Walking a nanobody across the face of a bacterial response regulator

The most distinctive residue of this site is a phenylalanine on the target, a large aromatic side chain in a strand, with an alanine just before it and an aspartate just before that. A nanobody that settles here has to satisfy greasy and charged neighbors at once.

The target is a response regulator transcription factor from Chloroflexota, perhaps only one domain of it. Proteins of this family typically switch state when a partner kinase passes them a phosphate. Its sequence is: MRGGDVTQVSGKEYERGIVAGQKHVLVIDDDPDFLDYVTIVLSANDYRVRTARSAGEGLEMMRQDLPDLVMLDVMISYALDGWDVSRQMQSDSRLRDIPVLIVSAIVSREDDDLLASDKGGRVDAFMSKPLEPSALLSCVAGLIRTS

The binder is a nanobody, and this is the version everything starts from: QVQLVESGGGPVEAGGSLRLSCAASGRTYGINTMAWFRQAPGKEREFLSVLNWFNGRASIADSVKGRFTMSRDPAKITVYLQMNGLKPEDTAVYYCAASREFYGLGRTDPSDYGDWGQGTQVTVSS

Folding the sequences together gives this model.
């Protein structure tokens, strides 16, 4: 199975291959520094990572190549676009079983209500930014393992 | 700043059943995980069950598998421990715990949980 991006080989004698059964994480967030950070951490730990900077891009990418997990910032571009992604995933038979990790730098009362109910779409875990690498890795592994 | 209140304990005869409840209140947003532990006199706290708050999936310790089950009611912000086939060895104080982190359903150490209830006594007579 080809899972996506191949890590660039820099001065090494071997090509880094795609590992059979490599897990695929799609990260949807409009903050390029956050996307870079998460990509570095997850790729170094044998995940295939793809990134999207908008809700529409993220939905298109996941329909083309189903991820094992979606990391989703609820504050994409303008208020609550992230919740719309989660709701669309819930309504699509191909996507509704993919676990969703919600991430946020700020939690509002509206986010509290959506986290506490099914009205915001599928939620499987929540993390507040900034993300510590060990906590991120543990949460991602736990969600993929229990899905 | 979250309050966990267990209820439903009490005396029960061997072979009987009890359902424990743990209601959460206060700052409950961001709770990812809820768990049940118990502590018999003179023993360490023993893990019983863990539940992912958002999706309701649960795991049960092998020592009580087949007799105990964990569930939740999101509307009441409450988790339950259904205990069937109770034995005198199940006599203990039962504790509810919560964590704002999710690391999978295999986290059985009390140190993984930051919030605890006061406990409810279960006493099983022979």
């Amino acid at each position: 199975m080809r899972g996506g991006d191949v890590t660039q080989v820099s001065g090494k004698e071997y090509e880094r291959g795609i590992v059979a059964g490599q897990k695929h994480v799609l990260v949807i967030d409009d903050d390029p520094d956050f996307l870079d950070y998460v990509t570095i951490v997850l790729s170094a730990n044998d995940y295939r990572v793809r990134t999207a900077r908008s809700a529409g891009e993220g939905l298109e990418m996941m329909r083309q190549d189903l991820p094992d997990l979606v990391m989703l910032d609820v504050m994409i571009s303008y208020a609550l676009d992230g919740w719309d992604v989660s709701r669309q995933m819930q309504s699509d038979s191909r996507l509704r079983d993919i676990p969703v990790l919600i991430v946020s730098a700020i939690v509002s009362r509206e986010d509290d209500d959506l986290l506490a109910s099914d009205k915001g779409g599928r939620v499987d875990a929540f993390m507040s930014k900034p993300l510590e690498p060990s906590a991120l890795l543990s949460c991602v592994a736990g969600l993929i393992r229990t899905s | 700043q979250v309050q966990l209140v267990e209820s439903g304990g009490g005396p029960v005869e061997a072979g009987g059943s009890l359902r424990l409840s743990c209601a959460a209140s206060g700052r409950t947003y961001g709770i990812n995980t809820m768990a049940w532990f118990r502590q018999a006199p003179g023993k360490e706290r023993e893990f019983l069950s863990v539940l992912n708050w958002f999706n309701g999936r649960a795991s049960i310790a092998d020592s009580v598998k087949g007799r105990f089950t964990m569930s939740r009611d999101p509307a009441k912000i409450t988790v339950y421990l259904q205990m069937n086939g109770l034995k005198p060895e199940d006599t203990a104080v039962y504790y509810c715990a919560a964590s704002r982190e999710f690391y999978g359903l295999g986290r059985t150490d009390p140190s993984d949980y930051g919030d605890w209830g006061q406990g409810t006594q279960v006493t099983v007579s022979s």

Residues are numbered sequentially along each chain, not by an antibody scheme. The structures are computed, and so are the verdicts: each change in binding reflects how well a structure prediction model rates that variant's interface, and nothing here was measured.

The phenylalanine is F126, following D124 and A125. In the starting model, the binder's F54, in CDR2, lies over the target's L115, V123, D124, A125 and F126. Around it, the side chains of three binder asparagines form hydrogen bonds: N32 to the backbone of F126, N52 to the backbone of D124, and N55 to D124 itself. R57 bonds to the backbone of T146 and rests against that residue. From CDR1, Y29 reaches V107 and D112. From CDR3, F102 covers G142 and L143, Y103 meets S138 and L105 meets T146. Each mutant below is compared with the template, meaning the best design up to that point.

The first mutant combines Y29F in CDR1 with Y103Q in CDR3. Y29 packs against the target's V107 and D112; Y103 sits on S138 and bonds to R145 through its own backbone. The pair is predicted to be advantageous, and it becomes the template. F29 now rests on D112 only, Q103 keeps S138 but loses the R145 bond, and the neighboring F102 gains A125. On balance these contacts don't explain the gain, and the two substitutions can't be separated.

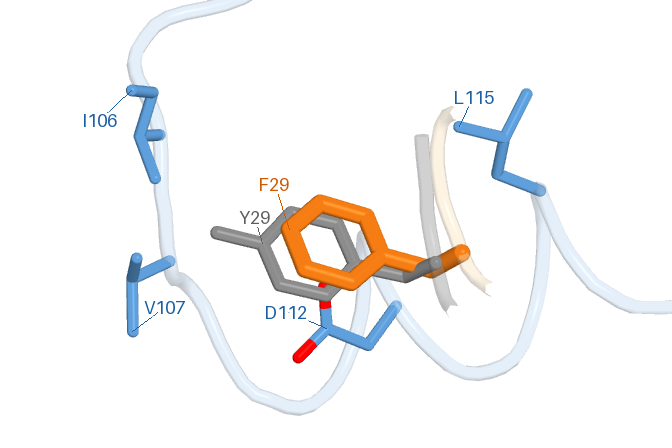
Close-up of Y29F, with the old side chain in gray, the new one in orange and the target's I106, V107, D112 and L115 in blue. The close-ups each come from a single predicted structure, whose polar contacts are dashed; some don't hold up in repeat predictions, and the text doesn't count them.

Next come F54E and Q103Y together. F54 is the aromatic residue spread over L115 through F126, and Q103 touches S138. Predicted affinity falls steeply, and the template stands. The model no longer places either new side chain with confidence. A likely contributor is the glutamate, which puts a negative charge where a greasy ring had been, close to the target's own D124.

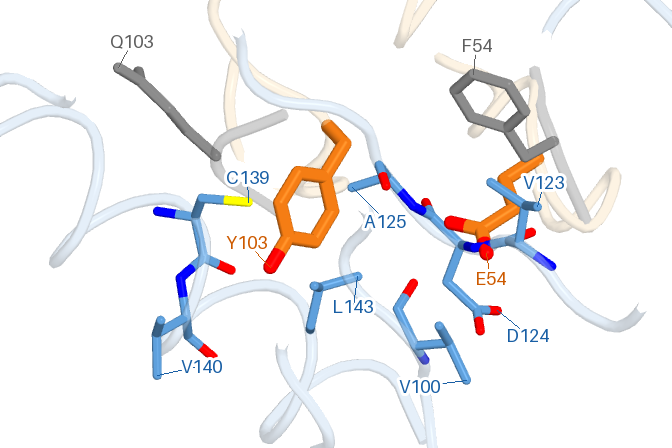
F54E and Q103Y, laid onto the earlier design's pose, near the target's V123, D124, A125 and L143.

Another double mutant carries N52T and L105E. N52 holds the backbone of the target's D124 with its side chain, while L105 makes only light contact with T146. Together the substitutions are predicted to be severely damaging, so the template is kept. Neither new residue has a reliable position. Losing the asparagine's hydrogen bond may matter, but the pair doesn't show which change does the harm.

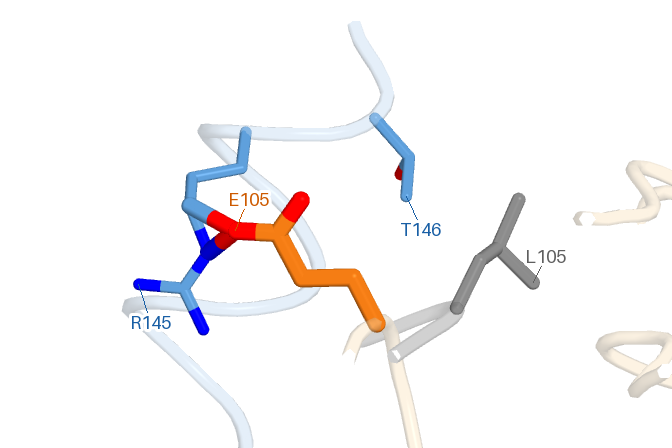
Close-up of L105E beside the target's R145 and T146.

N52D changes the same CDR2 asparagine, with its bond to the D124 backbone, and nothing else. Predicted affinity drops sharply; the template is unchanged. The aspartate's placement is uncertain. The two side chains are nearly the same size, so charge is the likelier culprit: a second acid now sits near the target's D124.

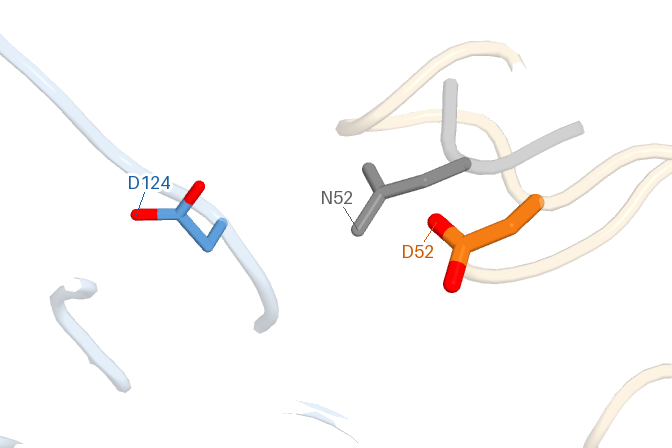
Close-up of N52D at the target's D124.

R57S and L105E are made together. In the template, R57 lightly touches the target's T146 and S147, and L105 grazes T146. This mutant, too, is predicted to be highly damaging and is set aside. Neither serine nor glutamate keeps a lasting contact with the target. The serine is much shorter than the arginine, which may explain its lost reach, though the blame can't be divided between the two.

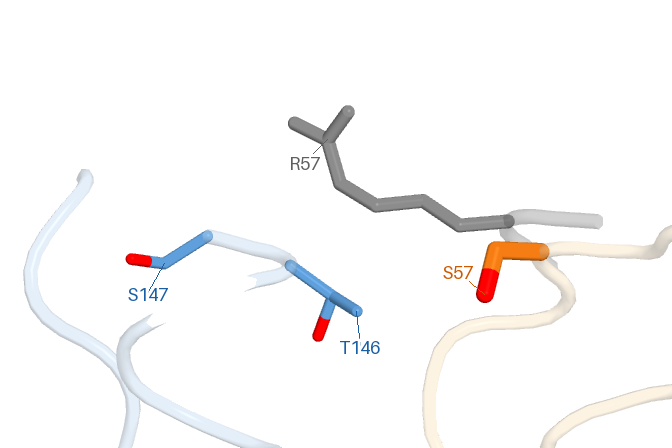
Close-up of R57S near the target's T146 and S147.

N32Q is paired with L105E. The side chain of N32, in CDR1, bonds to the backbone of the target's F126; L105 again only skims T146. The prediction is a large loss, and the template carries on. Neither replacement is placed with confidence. Glutamine has the same amide on a longer chain, so it may not fit the spot that suits asparagine, but L105E is a confounding partner.

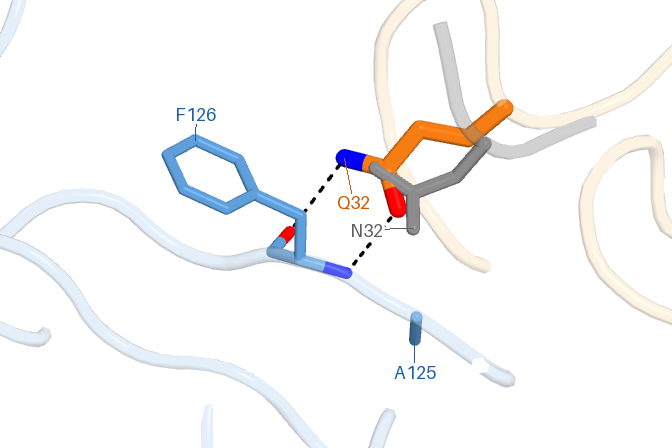
Close-up of N32Q with the target's A125 and F126.

F54N returns to the central CDR2 position, where the phenylalanine covers L115, V123, D124, A125 and F126. The substitution is predicted to be strongly damaging, and the template stays. N54 does find a hydrogen bond to the backbone of D124 and still touches V123 and D124, but L115, A125 and F126 are left uncovered, and F102 loses A125. The new bond apparently doesn't repay the lost greasy surface.

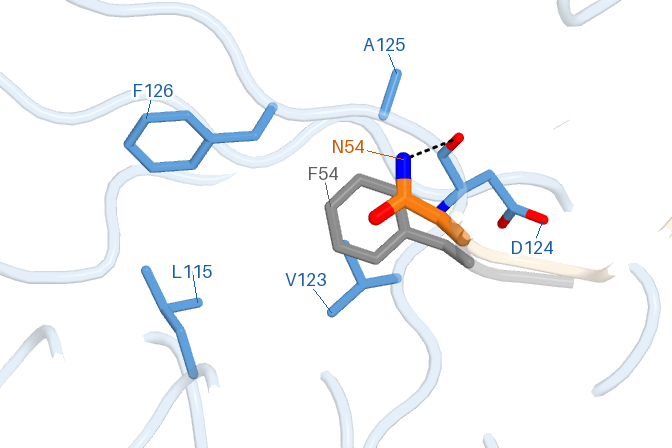
Close-up of F54N among the target's L115, V123, D124, A125 and F126.

G30D and T33V both fall in CDR1. G30 has only faint contact with the target's L115 and F126, and T33 has no lasting contact at all. Predicted affinity rises, and this mutant becomes the new template. D30 now packs against F126, while V33 still touches nothing steadily. The aspartate offers a side chain where glycine had none, which may help, but T33V could contribute in ways the contacts don't reveal.

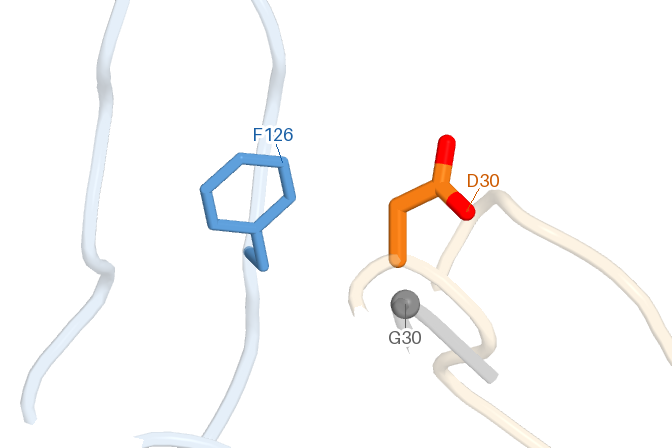
Close-up of G30D beside the target's F126.

N55V and E101Q are tested as a pair. N55 hydrogen-bonds to the target's D124, and E101 lies at the margin of A135. The combination is predicted to be very damaging, and it isn't carried forward. V55 still leans on D124 but can't form the hydrogen bond, Q101 touches A135 as lightly as before, and R57 loses its bond to the backbone of T146. A valine against an acid is a poor chemical match, which probably accounts for part of the loss.

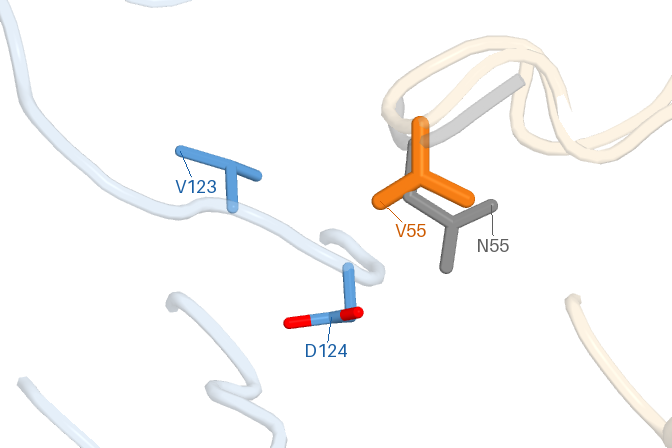
Close-up of N55V at the target's V123 and D124.

D30L arrives with R100K. D30 packs on the target's F126, and R100 makes slight contact with the same residue. The pair is predicted to be damaging, though less drastically than many of the others, and the template remains. L30 has no steady contact, while K100 keeps its faint touch. Leucine might seem a natural partner for a phenylalanine, yet here it doesn't stay against it; the contacts don't say why.

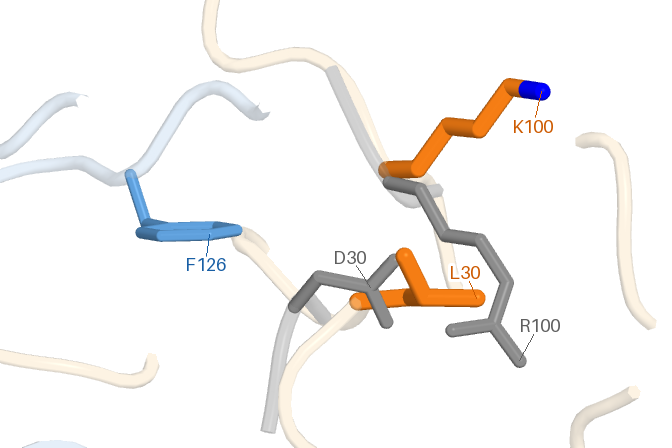
Close-up of D30L and R100K around the target's F126.

F102Y adds a hydroxyl to the CDR3 ring that covers the target's A125, C139, G142 and L143. It is predicted to be tolerated, with affinity about level, so the template is kept. Y102 touches the same four residues. The ring seems to do the work here, and the extra hydroxyl is accommodated without evident benefit.

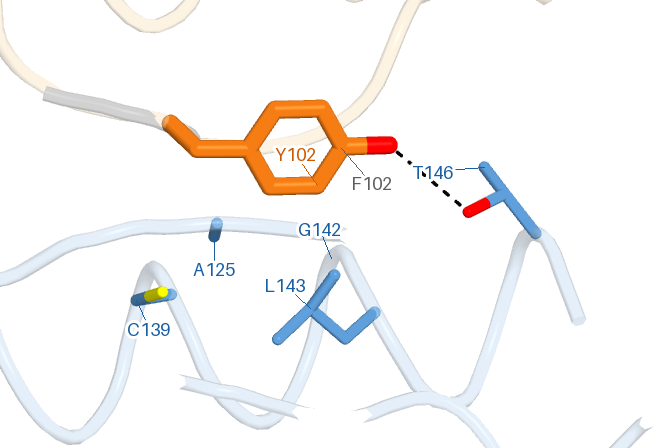
Close-up of F102Y over the target's A125, C139, G142, L143 and T146.

F54L keeps the central CDR2 side chain greasy but removes its aromatic ring, which spans L115, V123, D124, A125 and F126. Predicted affinity falls, clearly but not catastrophically, and the template holds. Leucine keeps every one of those contacts except L115. It is smaller than phenylalanine and probably fills the site less completely.

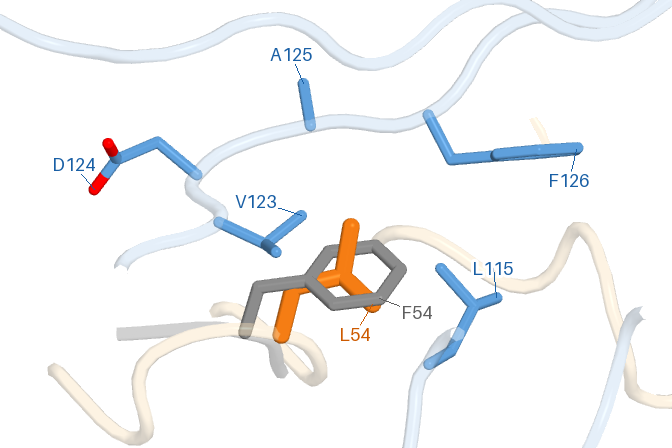
Close-up of F54L with the target's L115, V123, D124, A125 and F126.

F29I and F102T remove two aromatic rings at once. In the current template, F29 packs on the target's V107 and F126, and F102 covers A125, C139, G142 and L143. The mutant is predicted to be profoundly damaging, and the template is retained. Neither new side chain has a dependable position. Losing so much aromatic surface is a plausible cause, though the two sites can't be weighed separately.

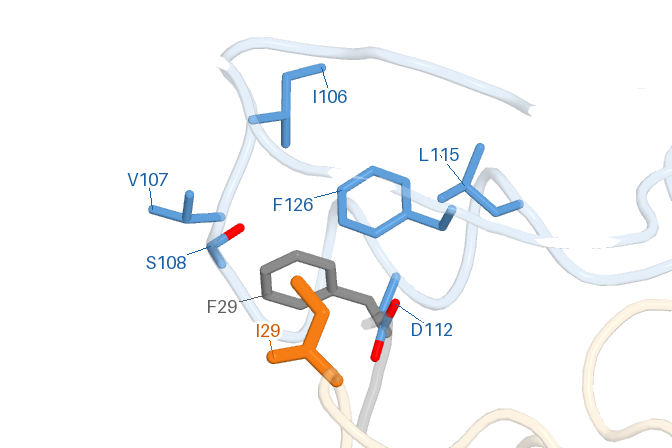
Close-up of F29I near the target's V107, D112, L115 and F126.

N32S is combined with R100K. N32 bonds through its side chain to the F126 backbone, and R100 lightly meets the same target residue. A large predicted loss follows, leaving the template in place. The model is unsure where either new residue goes. Serine is polar but shorter than asparagine, so it may not reach the backbone; R100K may also play a part.

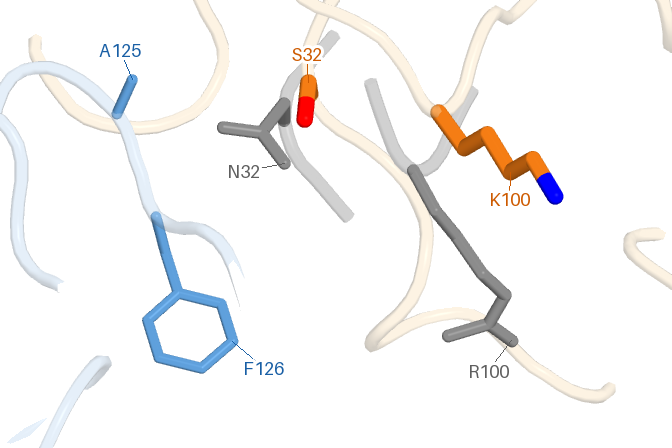
Close-up of N32S and R100K by the target's A125 and F126.

Q103A is a single change in CDR3, where the glutamine packs on the target's S138. It is predicted to be advantageous, and it becomes the template. A103 still rests on S138. A small side chain seems to be enough here, perhaps because it avoids crowding a polar amide into the interface without a clear partner.

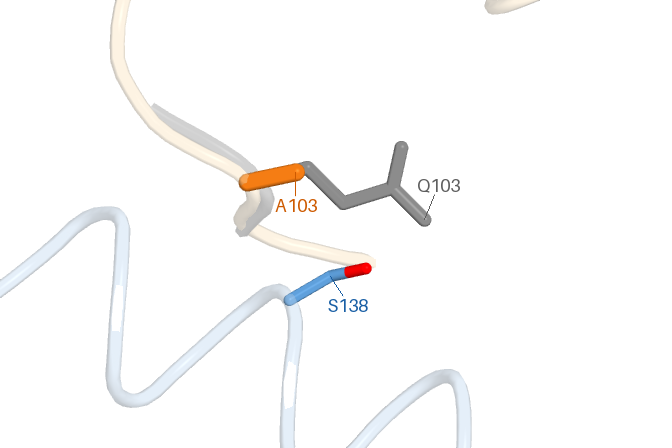
Close-up of Q103A against the target's S138.

A103N and L105S are introduced together. A103 packs on S138, and L105 makes marginal contact with T146. The mutant is predicted to be heavily damaging, and the template survives. N103 keeps S138 and even gains a hydrogen bond from its own backbone to R145, while S105 shifts its faint contact to R145. The contacts don't explain so large a fall; losing leucine's greasy bulk may contribute.

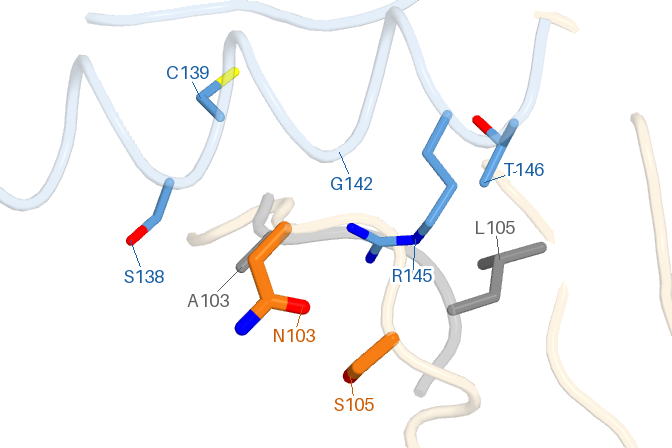
Close-up of A103N and L105S near the target's S138, R145 and T146.

The overall best design is therefore the one that carries Y29F, G30D, T33V and Q103A, and it is predicted to bind far better than the starting nanobody: QVQLVESGGGPVEAGGSLRLSCAASGRTFDINVMAWFRQAPGKEREFLSVLNWFNGRASIADSVKGRFTMSRDPAKITVYLQMNGLKPEDTAVYYCAASREFAGLGRTDPSDYGDWGQGTQVTVSS

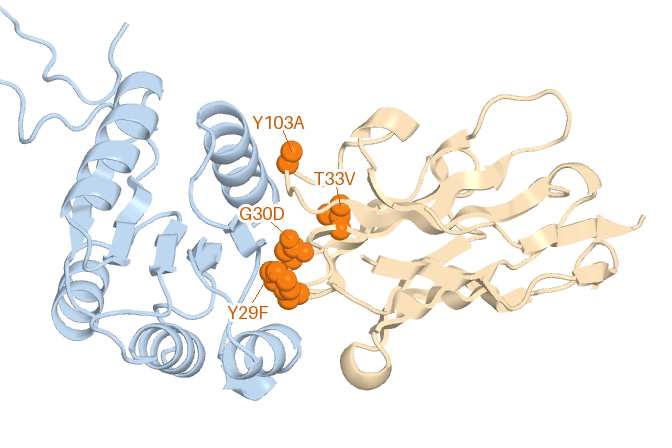
The whole final complex, with the target in pale blue, the binder in pale orange and the side chains that differ from the start as orange spheres.

What this target wants, as far as the predictions go, is an aromatic center with precise polar contacts around it. Position 54 favors phenylalanine over the stretch from L115 to F126: leucine is worse, asparagine much worse, and glutamate fared badly in a pair. Position 102 accepts phenylalanine or tyrosine over A125, C139, G142 and L143. Phenylalanine at 29 belongs to the best design, but it arrived with another change, so its own share is unknown.

The asparagines at 52, 55 and 32 look worth keeping for their hydrogen bonds around D124 and F126. The case is firmest at 52, where aspartate alone was enough to do serious harm; at 55 and 32, every replacement came with a second change. Arginine at 57 is likewise best left alone, with the same doubt. Aspartate at 30 is favored against F126, though it came in with T33V.

At 103, beside S138, the predictions favor a small alanine over glutamine. Leucine at 105 touches little, yet every mutant that replaced it with a polar or charged residue did far worse, always alongside another substitution. The main things to avoid are extra negative charge close to D124, and trading the greasy cover at 54 for a single new hydrogen bond.